# Mutating a nanobody against heme oxygenase 2

The target is the bacterial heme oxygenase (staphylobilin-producing) 2.

Target sequence: MFIAMNRFKIKLGCEQEFIDIWKGRDSYLNEVSGFQSFNLLQGATNEEYTLFSSHAVWESRAAFDAWTKSEAFRKAHANAGSRRDIYLGHPQLECFEAVI

Starting nanobody, numbered sequentially rather than by an antibody scheme: QVQLVESGGGMVQPGGSLRLSCAASGFTYSDYLDSWVRRAPGKGPEWVSTIEAFTGSIDYADSVKGRFTISRDNAKNTLYLQMNSLKPEDTALYYCAKITLSPYPAKDYWGQGTQVTVSS

Backbone model:
């Protein structure tokens, strides 16, 4: 089991706009071999941002890697137009292999 | 702010070579799919080559395999595309992109492109 998490720091007051981006778009993940589950997680809010994380579960690291080369990935990222800047800094990818 | 600036395009005869560069600035903590994407006249985007940040895995479109080489210099925050044995069909506007490795597009970054023209 392989877990990929992207951490996003979202500017205060932009939380619903960020959630709506995710609700309004197709990920095409139902087409992808080895995909298991997805959740968008809302974390703590501090004085500067609200933390969010995507949480994607894959059968294996190989399944995750194959997805990044897939047409499903390209379709999900095609025509991603500019949106107003709701992010503090860059997304951070953190990946984990299950050991128990 | 992230800024991606492509360079190295130009006119070249068939069989020639060019090396494209993509200088990234404002980038500090991000894991992206580093990408070269081209748009030929009257056509949609074609994904030419990628480097996946977590695995380092490299991919090429079949049309460029064996002729193009993607590379990255992390110390200079620069992505490269070495293009050899260029064909008229390679004529396009070439963009670099940093694509978030997320099931849904969040903050993807695109350069403005550099023109490559292959003709006699």
């Amino acid at each position: 089991m392989f877990i990929a998490m992207n951490r996003f720091k979202i500017k205060l007051g932009c939380e619903q706009e960020f959630i709506d981006i995710w609700k309004g778009r197709d990920s095409y993940l139902n087409e992808v071999s080895g995909f298991q589950s997805f959740n968008l997680l809302q974390g703590a809010t501090n004085e500067e941002y609200t933390l969010f994380s995507s949480h994607a579960v894959w059968e294996s690291r190989a399944a995750f890697d194959a997805w990044t080369k897939s047409e499903a990935f390209r379709k999900a990222h095609a025509n991603a137009g500019s949106r107003r800047d709701i992010y503090l800094g860059h997304p951070q990818l953190e990946c984990f292999e299950a050991v128990i | 702010q992230v800024q991606l600036v492509e360079s190295g395009g130009g006119m070249v005869q068939p069989g020639g070579s060019l090396r494209l560069s993509c200088a990234a600035s404002g980038f500090t903590y991000s894991d992206y799919l580093d990408s070269w994407v081209r748009r030929a006249p009257g056509k949609g985007p074609e994904w030419v080559s990628t480097i996946e940040a977590f695995t380092g895995s490299i991919d090429y479109a079949d049309s460029v395999k064996g002729r193009f080489t993607i590379s990255r210099d992390n110390a200079k925050n620069t992505l490269y595309l070495q293009m050899n044995s260029l064909k008229p069909e390679d004529t396009a506007l070439y963009y670099c992109a940093k694509i978030t490795l997320s099931p849904y597009p969040a903050k993807d970054y695109w350069g403005q492109g550099t023109q490559v023209t292959v003709s006699s």

All structures and binding outcomes here are computed predictions, not measurements.

## Candidate 1

What does Glu52→Gln do in the binder's CDR2?

Prediction: The modelled interaction gets stronger. Glu52 rests against target Thr68 but puts its negative charge near target Asp65. Glutamine, similar in size but neutral, only grazes target Phe64 and Thr68, so the benefit probably comes from removing repulsion. The mutation is kept.

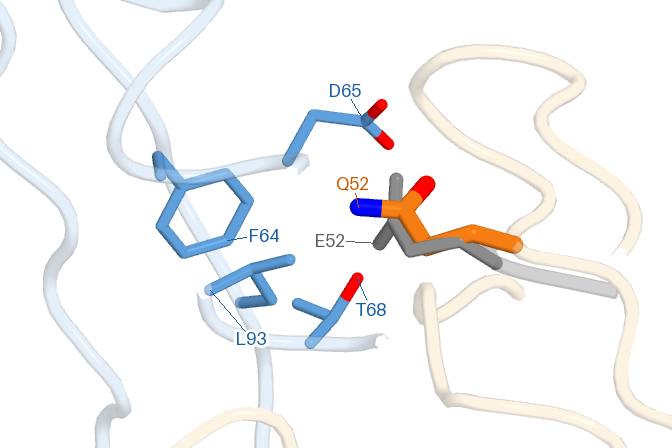
Glu52→Gln, with the old side chain gray, the new one orange, and target Phe64, Asp65, Thr68 and Leu93 blue. Dashes in these pictures mark polar contacts in a single prediction; only those that persist from model to model count as bonds in the text.

## Candidate 2

How does Leu33→Asp in CDR1 compare with the best design so far?

Prediction: It brings a large predicted loss. Leu33 lies against Phe73 on a target helix, and with aspartate the binder cannot be placed reliably. A likely cause is the cost of burying a charge against an aromatic ring. Leucine stays.

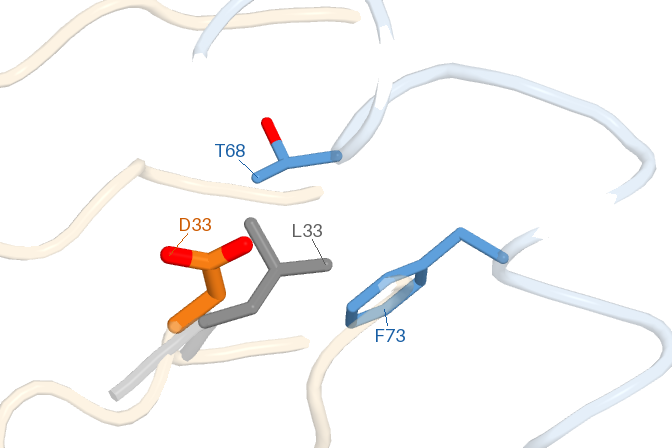
Leu33→Asp, laid onto the earlier design's pose, with target Thr68 and Phe73.

## Candidate 3

What follows from Pro103→Ala in CDR3?

Prediction: Predicted binding is reduced. Proline fits against target Leu29, Phe38 and Trp67. Alanine no longer reaches Trp67, and binder Lys107 loses contact with target Pro91. The proline ring probably fills this hydrophobic site and may also steady the loop, and it is retained.

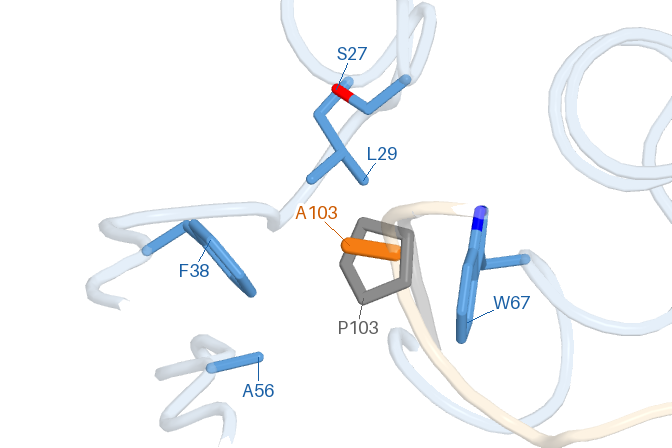
Pro103→Ala with target Leu29, Phe38, Ala56 and Trp67.

## Candidate 4

What happens when Phe54→Tyr adds a hydroxyl in CDR2?

Prediction: This is expected to help. Tyrosine keeps phenylalanine's contacts with target Phe2, Arg61 and Cys95 and also reaches Leu93. An aromatic ring with a polar tip may suit this mix of nonpolar and charged neighbours. Tyr54 is carried forward with Gln52.

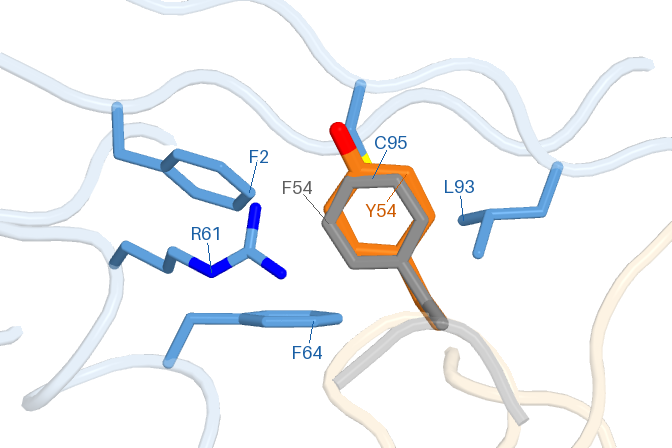
Phe54→Tyr with target Phe2, Arg61, Leu93 and Cys95.

## Candidate 5

How do Asp31→Asn in CDR1, Asp59→Arg in CDR2 and Ile99→Leu in CDR3 fare together?

Prediction: The modelled interaction gets weaker. Arg59 still touches target Lys69, but the salt bridge to target Arg74 gives way to neighbouring positive charges. Asn31 sits more closely against target Leu93, and Leu99 keeps isoleucine's contacts with target Phe73 and His77. Binder Thr28 and Ser30 lose hydrogen bonds to target Gln92 and Pro91, respectively. The charge reversal is a plausible cause, although it is not tested alone. All three are dropped.

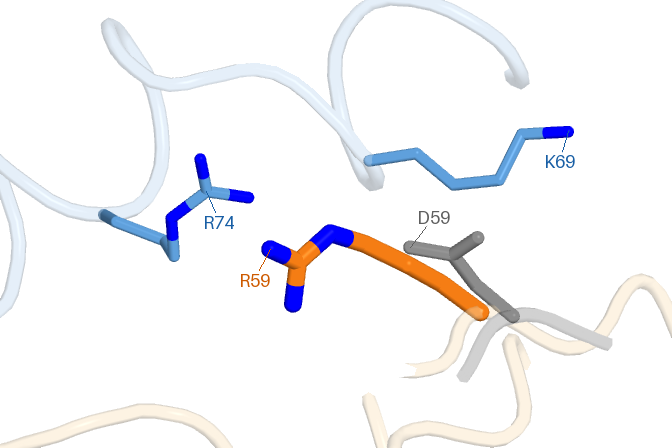
Asp59→Arg with target Lys69 and Arg74.

## Candidate 6

What is the effect of Tyr104→Arg in CDR3?

Prediction: Predicted binding is essentially unchanged. Tyrosine lies against target Trp22, Arg25, Ser27 and Phe38. Arginine touches Trp22 and Ser27 and hydrogen-bonds to the backbone of Trp22 and Arg25, while binder Ala106 loses its packing against target Tyr87. The new bonds may offset the lost packing. The best design so far stands.

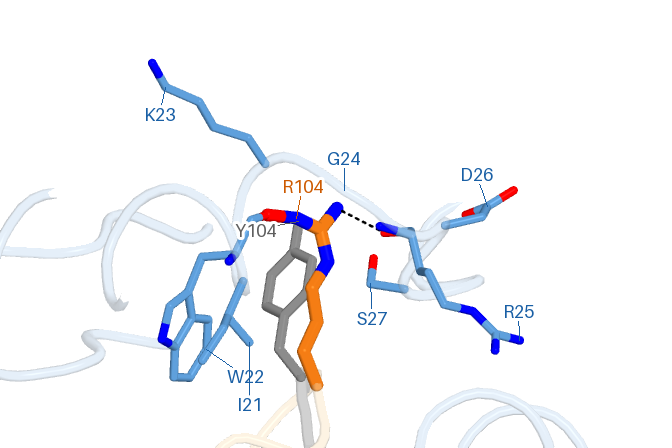
Tyr104→Arg with target Trp22, Arg25, Asp26 and Ser27.

## Candidate 7

What comes of combining Pro105→Tyr, Asp108→Leu and Tyr109→Gln in CDR3?

Prediction: The modelled interaction gets much weaker. Beforehand, Pro105 touches target Arg25, Ala76 and His77, Asp108 hydrogen-bonds to target His77, and Tyr109 rests on target His90 and Pro91. The candidate has no dependable bound structure, so its contacts cannot show which mutation is responsible. None is kept.

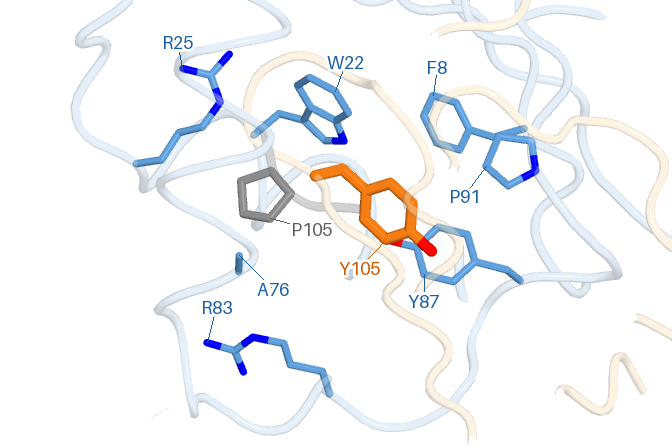
Pro105→Tyr with target Trp22, Arg25, Ala76 and Tyr87.

## Candidate 8

How does the design respond to Ser102→Thr in CDR3?

Prediction: There is no clear predicted gain or loss. Threonine preserves the backbone hydrogen bond to target His77 and adds contacts with target Asn6 and Trp22, but binder Ala106 stops packing against target Tyr87. The extra methyl group seems to fit without net benefit, and serine stays.

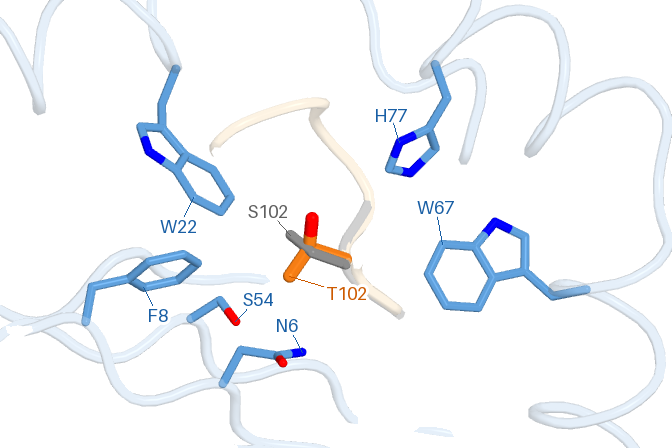
Ser102→Thr with target Asn6, Trp22 and His77.

## Candidate 9

What does Asp31→Ile do in CDR1?

Prediction: It is expected to hurt. Isoleucine settles against target Leu93, which aspartate only brushes. However, binder Val2 and Phe27 lose contact with target His90, and binder Ser30 with target Gln92. A local hydrophobic contact may come at the price of shifting its neighbours. Asp31 is retained.

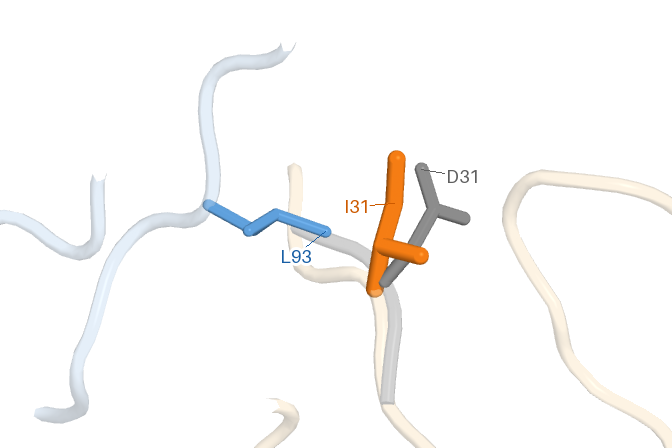
Asp31→Ile with target Leu93.

## Candidate 10

How does Tyr54→Ile in CDR2 fare?

Prediction: The result is a predicted loss. Isoleucine keeps target Leu93 and Cys95 and picks up Phe64, but gives up Phe2 and Arg61. Binder Thr28 and Ser30 also lose contacts along the target strand at Gln92 and Leu93. A short, branched side chain apparently cannot span the patch as the ring does, so tyrosine stays.

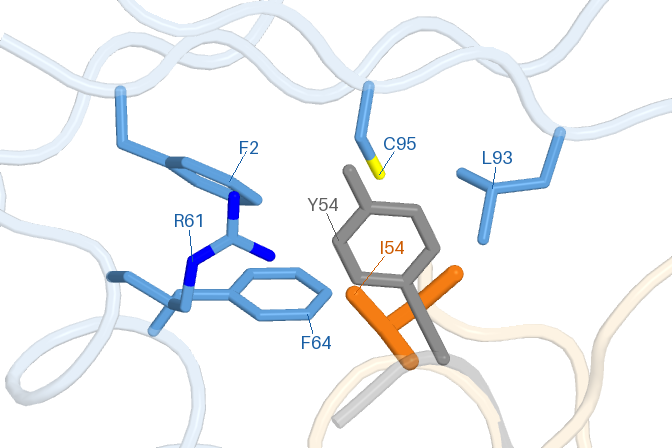
Tyr54→Ile with target Phe2, Arg61, Phe64, Leu93 and Cys95.

## Candidate 11

What happens with Tyr104→Gly in CDR3?

Prediction: The modelled interaction stays about as strong. Glycine only skims target Trp22 and Arg25 and leaves Ser27 and Phe38 untouched, and binder Thr28 and Ser30 lose hydrogen bonds. Binder Pro105 now meets target Ile21 and Trp22, which may compensate. The tyrosine ring seems dispensable here, but the mutation is not adopted.

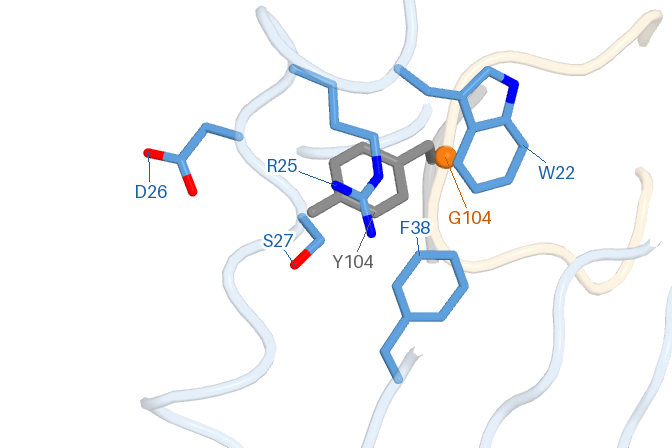
Tyr104→Gly with target Trp22, Arg25, Ser27 and Phe38.

## Candidate 12

What is the effect of Ala106→Glu in CDR3?

Prediction: Predicted binding is sharply reduced. Alanine sits among target Phe8, Trp22 and Tyr87 and makes a backbone hydrogen bond to Tyr87. Glutamate loses that bond and the Phe8 contact, while binder Val2, Phe27 and Thr28 lose contacts at target His90 and Gln92. This aromatic pocket probably accommodates a longer, charged side chain poorly. The mutation is discarded.

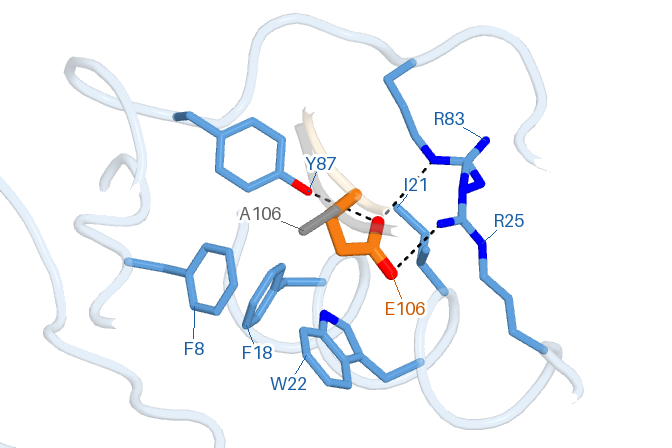
Ala106→Glu with target Phe8, Phe18, Trp22 and Tyr87.

## Candidate 13

What comes of combining Ile99→Leu, Tyr104→Arg and Ala106→Pro in CDR3?

Prediction: Predicted binding is improved. Leu99 keeps the contacts with target Phe73 and His77, and Arg104 keeps target Trp22, Arg25 and Ser27 but not Phe38. Pro106 still touches target Phe8 and Trp22 and trades packing against Tyr87 for Phe18, with its backbone hydrogen bond intact. Nearby, binder Pro103 reaches target Ala56, and binder Pro105 swaps packing against target Arg25 for a backbone hydrogen bond.

Arg104 alone makes little predicted difference, so the fit of a rigid, nonpolar proline in the aromatic pocket is a tempting explanation, but no candidate isolates it. All three mutations are carried forward.

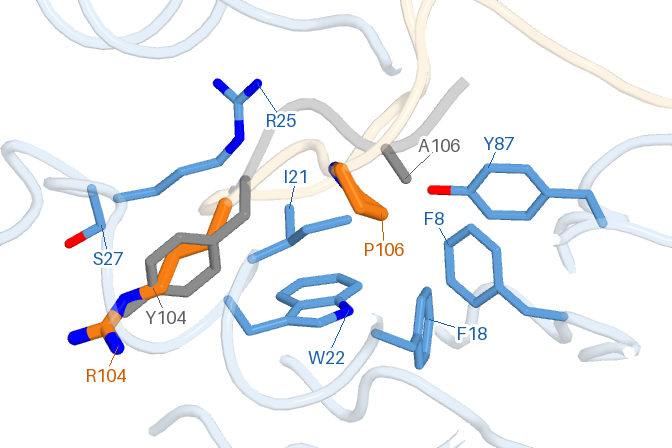
Ala106→Pro and Tyr104→Arg with target Phe8, Phe18, Trp22, Arg25, Ser27 and Tyr87.

## Candidate 14

How does Tyr109→Val in CDR3 compare with the best design so far?

Prediction: The modelled interaction weakens. Tyrosine covers target His90 and Pro91, whereas valine makes no lasting contact. Binder Thr28 and Tyr32 lose hydrogen bonds to the same target loop, suggesting that the large ring helps hold this edge of the interface together. Tyr109 stays.

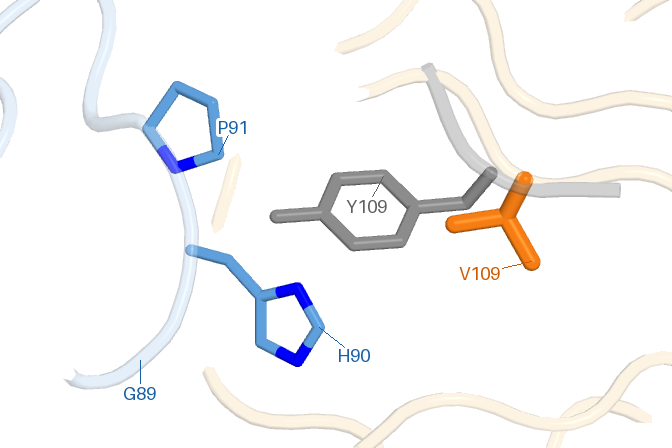
Tyr109→Val with target Gly89, His90 and Pro91.

## Candidate 15

What do Phe27→Trp and Ser30→Asn in CDR1 do together with Tyr54→Trp in CDR2?

Prediction: They give a predicted loss. Trp27 still touches target His90, but Asn30 lacks serine's hydrogen bonds to the target backbone at Pro91 and Leu93. Trp54 keeps target Phe2 and Cys95 while losing Arg61 and Leu93. Binder Tyr29 and Asp31 gain contacts, and binder Ser102 loses its bond to target His77. The larger side chains may unsettle the fit, though their effects cannot be separated. None is adopted.

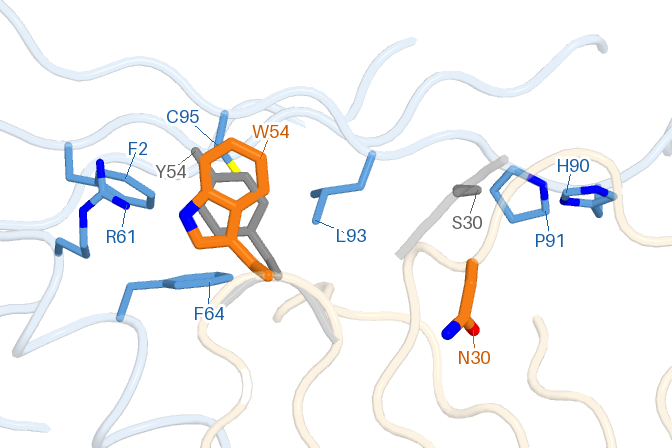
Tyr54→Trp and Ser30→Asn with target Phe2, Arg61, Pro91, Gln92, Leu93 and Cys95.

## Candidate 16

What follows from Ser30→Ile in CDR1?

Prediction: This is expected to hurt considerably. Serine hydrogen-bonds to the backbone of target Pro91 and Leu93 and touches Gln92. Isoleucine has no hydroxyl and only grazes Leu93. Binder Tyr32 gains some packing, but binder Gln52 and Tyr54 lose some. A small hydrogen-bonding side chain probably suits this close approach to the target backbone, and serine is retained.

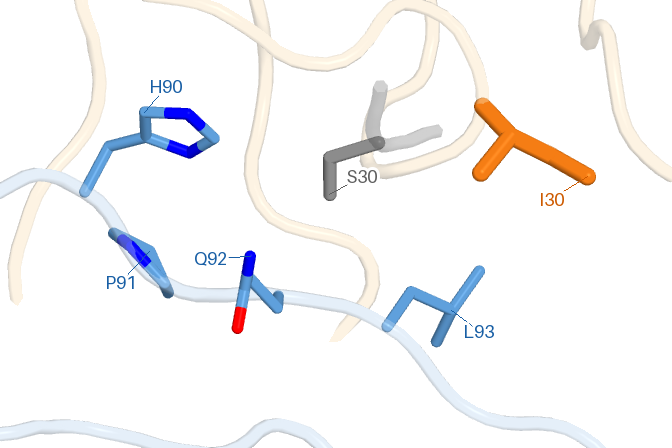
Ser30→Ile with target His90, Pro91, Gln92 and Leu93.

## The best design overall

Candidate 13 is the best design, carrying Glu52→Gln, Phe54→Tyr, Ile99→Leu, Tyr104→Arg and Ala106→Pro. Its predicted binding is greatly improved over the start, and its interface is modelled with confidence.

Final sequence: QVQLVESGGGMVQPGGSLRLSCAASGFTYSDYLDSWVRRAPGKGPEWVSTIQAYTGSIDYADSVKGRFTISRDNAKNTLYLQMNSLKPEDTALYYCAKLTLSPRPPKDYWGQGTQVTVSS

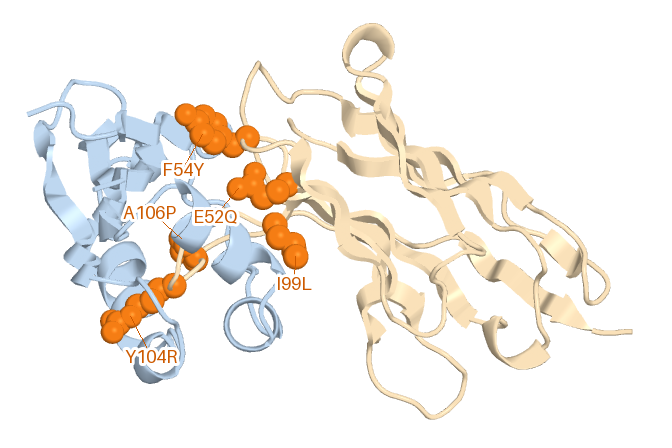
The final complex, with the target pale blue, the binder pale orange and the side chains that differ from the start as orange spheres.

## What this target wants from a binder

In CDR3, the predictions favor nonpolar side chains against the target's aromatic residues. Binder Leu99 and Leu101 meet target Phe73, Pro103 meets target Phe38 and Trp67, and a compact Pro106 sits among target Phe8, Phe18 and Trp22. The loop also hydrogen-bonds to target His77. Binder position 104 is permissive, and 102 accepts serine or threonine.

Along the target's His90 to Leu93 stretch, they favor the binder's small, hydrogen-bonding Ser30 and aromatic Tyr109. In CDR2, they favor a neutral residue at 52 near target Asp65, tyrosine at 54, and probably an acid at 59 facing target Arg74.

The predictions argue against acids at binder positions 33 and 106, smaller side chains at 54, 103 and 109, and isoleucine at 30 or 31. A new local contact is not expected to be enough if the rest of the interface loosens around it.